Engineer: The target is the acyl carrier protein from Streptomyces: MATTRRETLEDLIHWRRDLPELRAALRRHTGPATVTFTRSHAAAALERTIAGLAIPSQLAAWTQAVHFEEDVDINDNDLDLLTQFLLELSTPELFTPVTLATCQHWLVRLRSTLDG

The starting nanobody, numbered sequentially along its chain, is: QVQLVESGGGLVQAGGSLRLSCAASGRTYLIEMVGWFRQAPGKEREIVGAILITNGRTYYADSVRGRVTISRDYAQNTVYLQMNSLKPEDTAVYYCAAVTLDDDGDDDYNEIEVYWGQGTQVTVSS

Analyst: All structures and binding outcomes here are computed, not measured.

Engineer: What happens to binding with serine in place of the nanobody's Leu52, methionine in place of Val99 and tryptophan in place of Asp108?

Analyst: A predicted decline. Trp108 and Met99 reach more of the target, but Ser52 only grazes its His67, and framework residue Phe37 loses the target's Phe95. The lost packing may outweigh the gains. The starting design remains the incumbent.

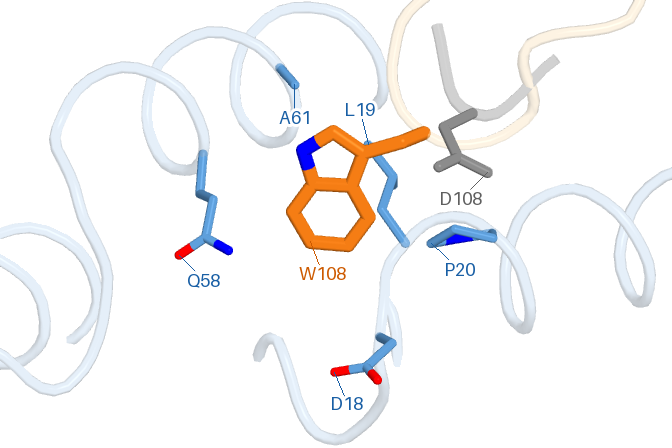
Tryptophan in place of Asp108 near Leu19, Pro20 and Gln58, with the old side chain gray, the new orange and target residues blue. Here and below, any dashes link polar atoms that lie close in one sampled model; the text follows the consensus of the predictions, so the two can differ.

Engineer: Does threonine in place of Tyr59, histidine in place of Asp103 and leucine in place of Gly105 make a better binder?

Analyst: No, a poorer one in the prediction. In CDR2, Tyr59 lies against the target's Thr83, Gln84 and Leu87 and hydrogen-bonds to Gln84; threonine keeps only Thr83. That seems the likeliest cost, since the other two positions only brushed the target's Arg27.

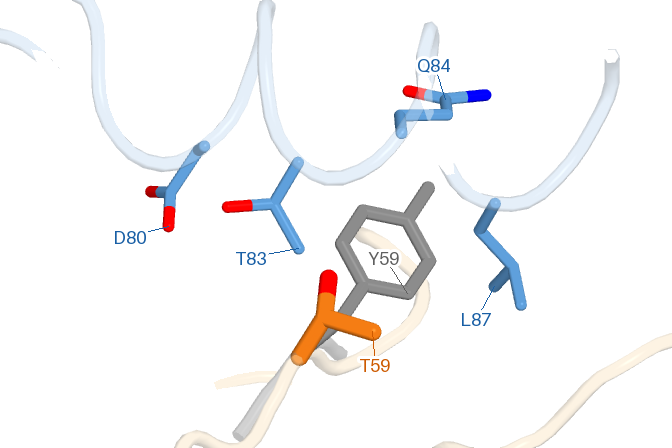
Threonine in place of Tyr59, by the target's Thr83, Gln84 and Leu87.

Engineer: Is binding weaker with lysine in place of Leu52, asparagine in place of Asp106 and glutamate in place of Asp107?

Analyst: No, it is predicted to hold. Lys52 trades packing against the target's His67 for a hydrogen bond to its backbone, and Glu107 reaches the target's Pro20. The incumbent stays.

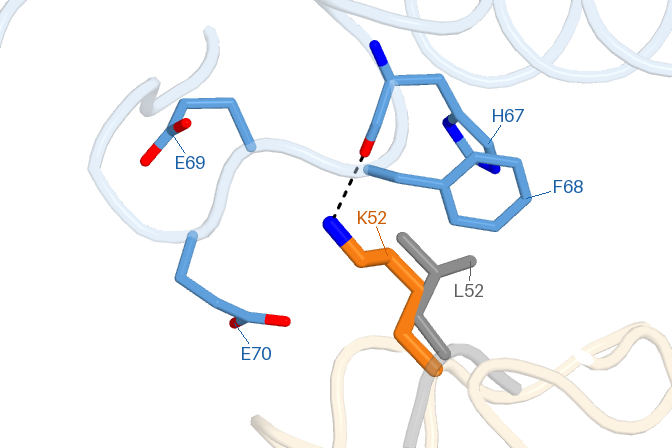
Lysine in place of Leu52, by the target's His67 and Phe68.

Engineer: Better or worse with valine in place of Ala50, aspartate in place of Tyr109 and valine in place of Ile112?

Analyst: Neither; predicted binding is comparable. Val50 settles against the target's Leu87 and Val112 keeps its Gln64, while Asp109 gives up its Ala61. Gains and losses may cancel.

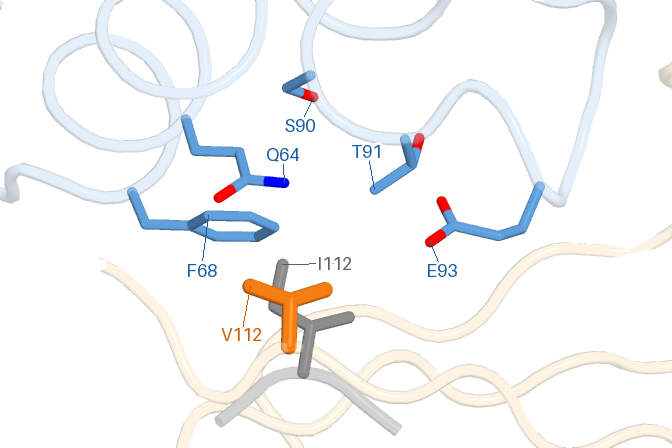
Valine in place of Ile112, by the target's Gln64 and Phe68.

Engineer: What would you expect from glycine in place of Asn110 and leucine in place of Ile112?

Analyst: Essentially no predicted change. Both sit in CDR3: leucine meets the target's Gln64 as its isomer does, and position 110 is marginal before and after.

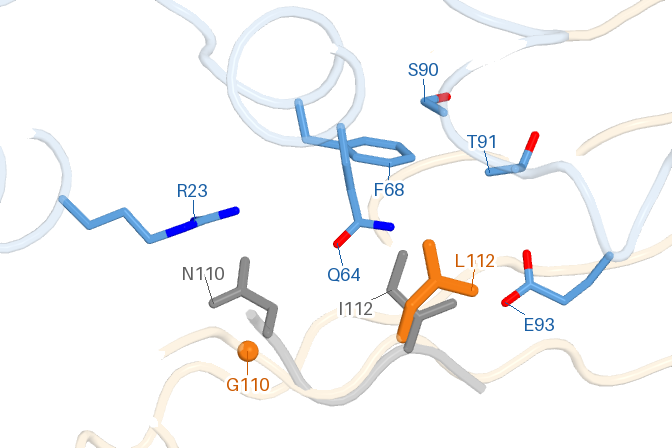
Leucine in place of Ile112 and glycine in place of Asn110, near the target's Arg23 and Gln64.

Engineer: Does tryptophan in place of Asp103, with glutamate in place of Asn110, beat the incumbent?

Analyst: No, they are modelled as on par. The old residues only skim the target's Arg27 and Arg23, and neither replacement finds a lasting partner.

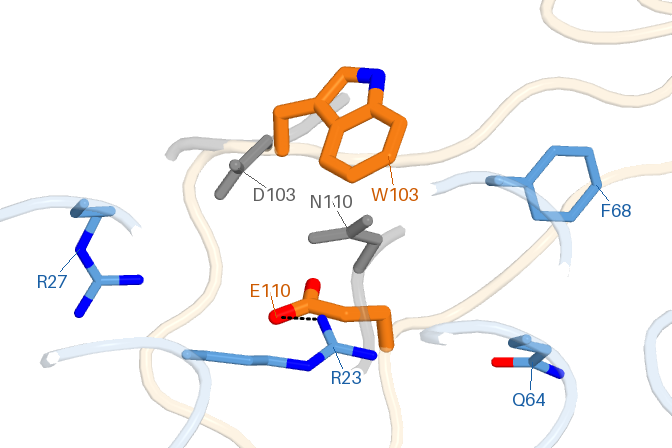
Tryptophan in place of Asp103 and glutamate in place of Asn110, near the target's Arg23 and Arg27.

Engineer: Does binding suffer with leucine in place of Arg57, threonine in place of Asp107 and methionine in place of Asn110?

Analyst: No, it is expected to stay level. Leu57 loosens the contact with the target's Ile74. Perhaps in compensation, Met110 rests on the target's Gln64 and Ala65, and Thr107's backbone hydrogen-bonds to its Arg23.

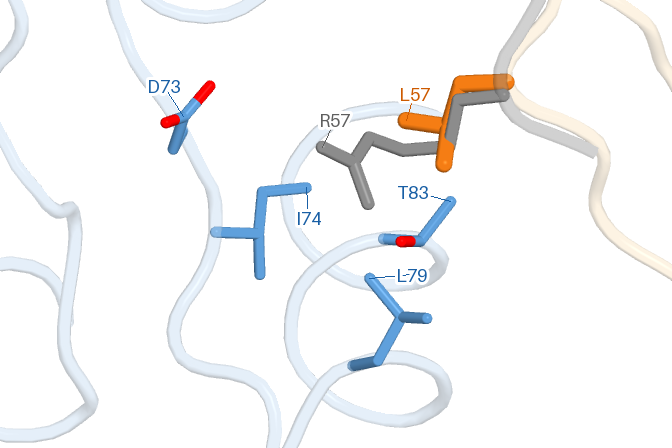
Leucine in place of Arg57, near the target's Ile74, Leu79 and Thr83.

Engineer: Which way does it go with isoleucine in place of Arg57, methionine in place of Leu101 and leucine in place of Tyr109?

Analyst: Toward a worse binder, by prediction. Met101 keeps the target's Phe68, but Ile57 only grazes its Ile74 and Leu109 loses its Ala61. Similar losses were tolerated separately, so their combination may be the cost.

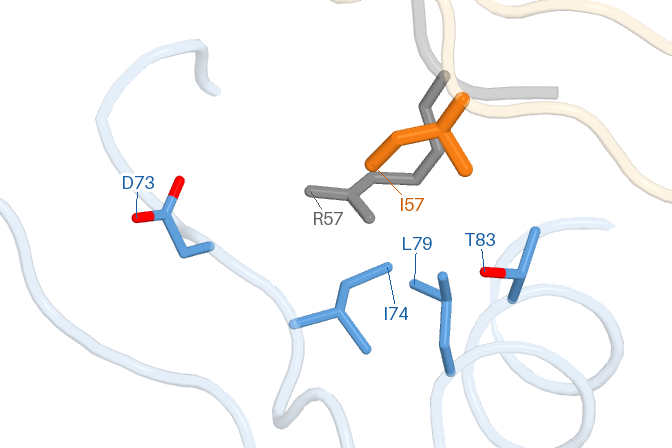
Isoleucine in place of Arg57, near the target's Ile74 and Thr83.

Engineer: What do you anticipate from leucine in place of Tyr59 and asparagine in place of Asp103?

Analyst: A predicted decline. Leu59 retains the target's Thr83 and Gln84 but loses Leu87 and the hydrogen bond. Two smaller replacements now point to tyrosine's long ring mattering, though neither comes alone. The starting design still stands.

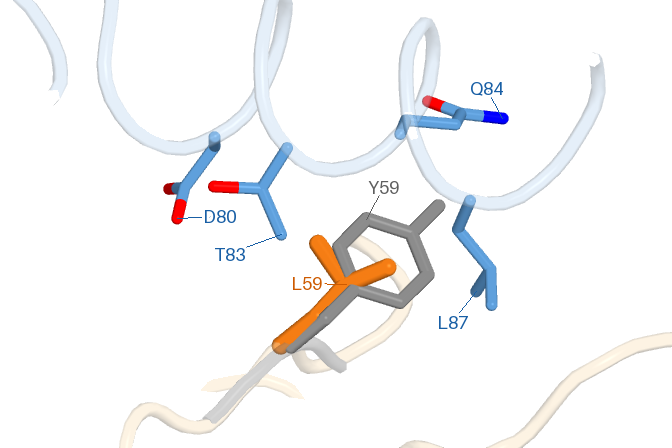
Leucine in place of Tyr59, by the target's Thr83, Gln84 and Leu87.

Engineer: Is the candidate with glycine in place of Thr54, tyrosine in place of Asp108 and histidine in place of Tyr109 a better binder?

Analyst: Yes, it is predicted to be, and becomes the incumbent. Tyr108 keeps the target's Pro20, a natural partner for an aromatic ring, while His109 leaves its Ala61. The binder's Asp103 gains a salt bridge to the target's Arg27, and Asp107 reaches Pro20. CDR3 may sit better overall, but no single mutation can be credited.

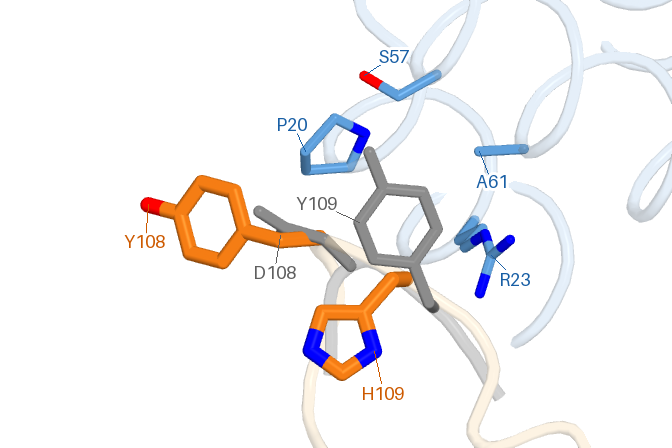
Tyrosine in place of Asp108 and histidine in place of Tyr109, near the target's Pro20, Arg23 and Ala61.

Engineer: Does glutamine in place of both Leu101 and Tyr108, with valine in place of Ile112, weaken binding?

Analyst: No, computed binding is about the same, so the incumbent stays. Contacts with the target's Phe68, Pro20 and Gln64 all fade. The binder's Val99 picks up Phe68 and Val114 the target's Glu93, which may compensate.

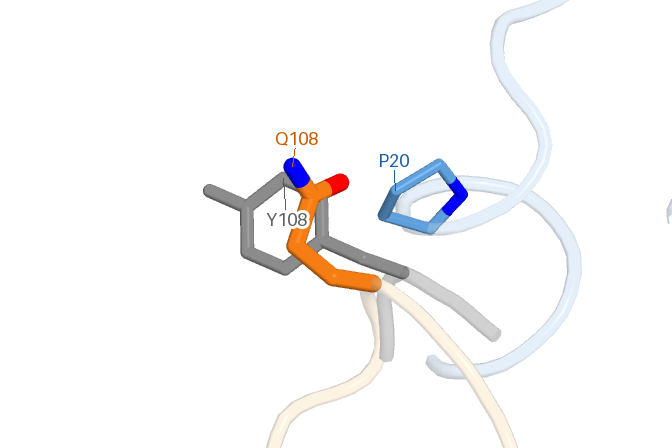
Glutamine in place of Tyr108, by the target's Pro20.

Engineer: Better or worse with glycine in place of Arg57, arginine in place of Val99 and phenylalanine in place of Ile112?

Analyst: Far worse, in the prediction. Gly57 forfeits a hydrogen bond to the target's Val72 backbone and packing with Ile74 and Leu79. Arg99 hydrogen-bonds to the target's His67 and Thr91, but the binder shifts and the Arg27 salt bridge goes. Arg99 and Phe112 both press on the target's Phe68, so crowding is plausible.

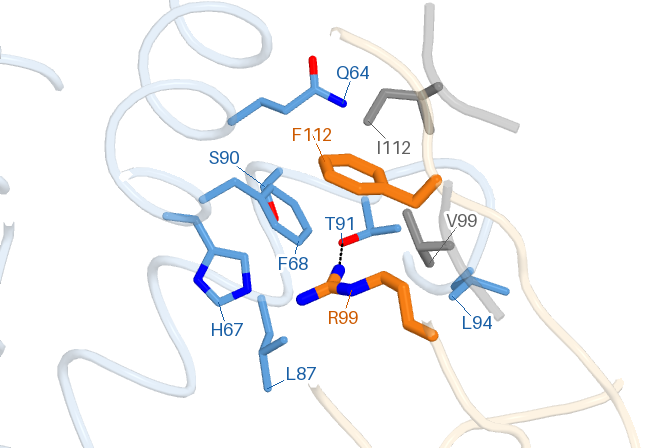
Arginine in place of Val99 and phenylalanine in place of Ile112, near the target's His67, Phe68 and Thr91.

Engineer: What follows from glutamine in place of Met33 and isoleucine in place of Val114?

Analyst: A predicted improvement, and both are carried forward. In CDR1, Gln33 gives up the target's Leu87 for a hydrogen bond to His67 and contact with Phe68; an amide suits that polar imidazole. Ile114 keeps the target's Leu94 with one more carbon. Either could be responsible.

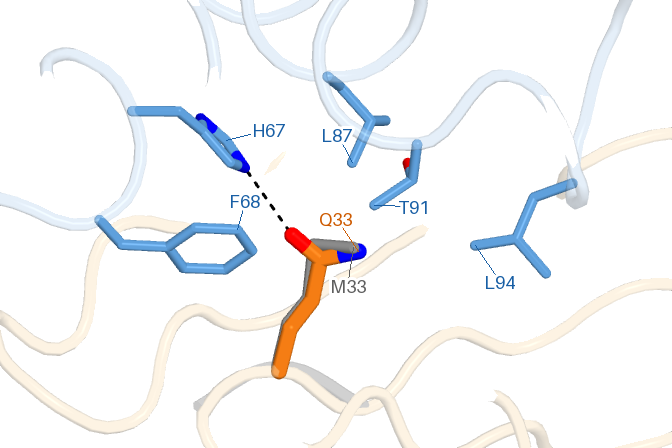
Glutamine in place of Met33, near the target's His67, Phe68 and Leu87.

Engineer: Does lysine in place of Asn55, tyrosine in place of Asp107 and leucine in place of Tyr108 outdo that incumbent?

Analyst: No, they are predicted to be level, so these are dropped. Lys55 complements an acidic target loop, forming a salt bridge with Asp73 and hydrogen bonds to the Glu70 and Val72 backbone. Possibly offsetting this, Tyr107 loses a salt bridge to the target's Arg27, and the binder's Glu32 nears the like-charged Glu70.

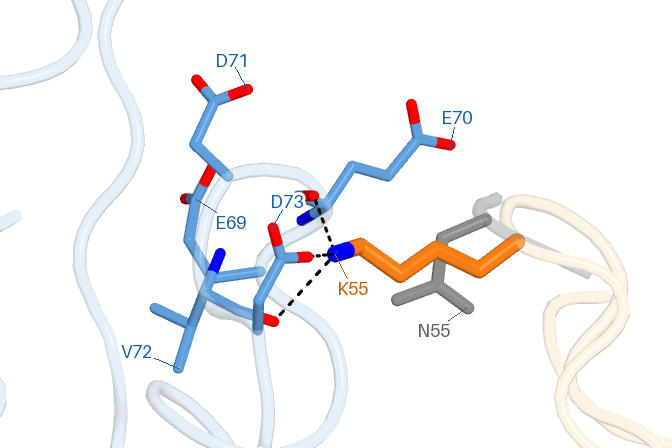
Lysine in place of Asn55, by the target's Glu70, Val72 and Asp73.

Engineer: Is binding poorer with glutamate in place of Leu101, isoleucine in place of Asp103 and alanine in place of Asn110?

Analyst: No, it is predicted to be better, making this the incumbent. Glu101 keeps the target's Phe68. A salt bridge to its Arg27 and a hydrogen bond to its Arg23 vanish, but Ile103 and Tyr108 now lie against Arg23, and Tyr108's backbone hydrogen-bonds to it. Packing along that long side chain may be worth more than exposed polar pairs.

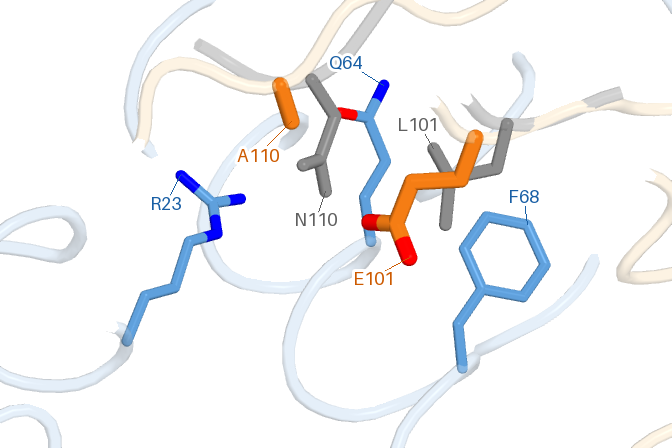
Alanine in place of Asn110 and glutamate in place of Leu101, near the target's Arg23 and Phe68.

Engineer: Better or worse with asparagine in place of Gly54 and glutamine in place of Val99?

Analyst: Much worse, as modelled. Asn54 meets the target's Glu70 and Gln99 adds a hydrogen bond to its Thr91, yet the binder's Phe37, Asn55 and Ile112 lose Phe95, Glu70 and Phe68 respectively. Every longer residue at 99 appears in a poorer candidate, suggesting limited room, though none is isolated.

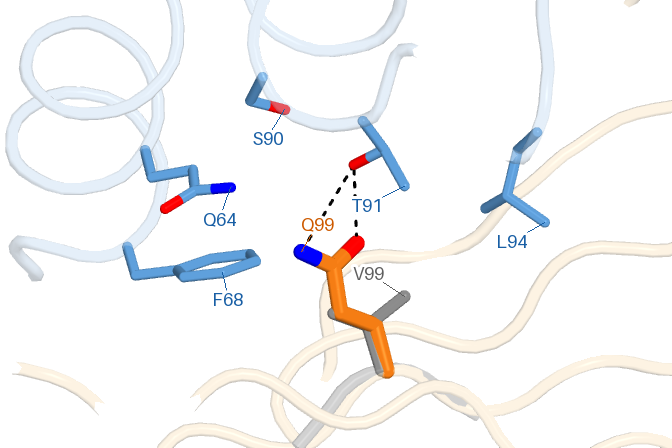
Glutamine in place of Val99, by the target's Phe68 and Thr91.

Engineer: Which design comes out best?

Analyst: The incumbent, with Gln33, Gly54, Glu101, Ile103, Tyr108, His109, Ala110 and Ile114. It is predicted to bind far better than the start, through a confidently modelled interface: QVQLVESGGGLVQAGGSLRLSCAASGRTYLIEQVGWFRQAPGKEREIVGAILIGNGRTYYADSVRGRVTISRDYAQNTVYLQMNSLKPEDTAVYYCAAVTEDIDGDDYHAEIEIYWGQGTQVTVSS

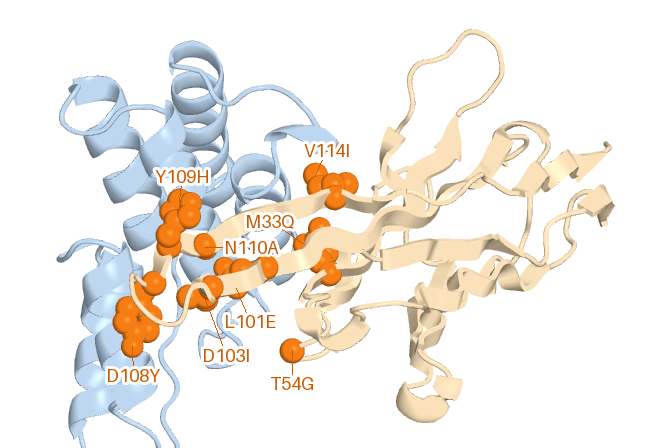
The final complex, target pale blue and binder pale orange, with mutated side chains as orange spheres.

Engineer: What does this target want from a binder?

Analyst: The predictions favor hydrophobic cover for its Leu87, Leu94 and Phe95, supplied by the binder's Phe37, Ile47, Ile114 and Trp116. They favor tyrosine at 59 against the target's Gln84 and Leu87, and compact valine at 99 against its Phe68 and Thr91.

In the best model, Gln33 hydrogen-bonds to the target's His67, Arg57 reaches its Val72 backbone and Arg65 pairs with its Asp80. Ile103 and Tyr108 cover the helix around the target's Arg23, although 108 tolerates other residues.

The predictions argue against shrinking Tyr59, lengthening Val99, or adding hydrogen bonds at the expense of surrounding packing. Since mutations come in groups, each preference remains an inference.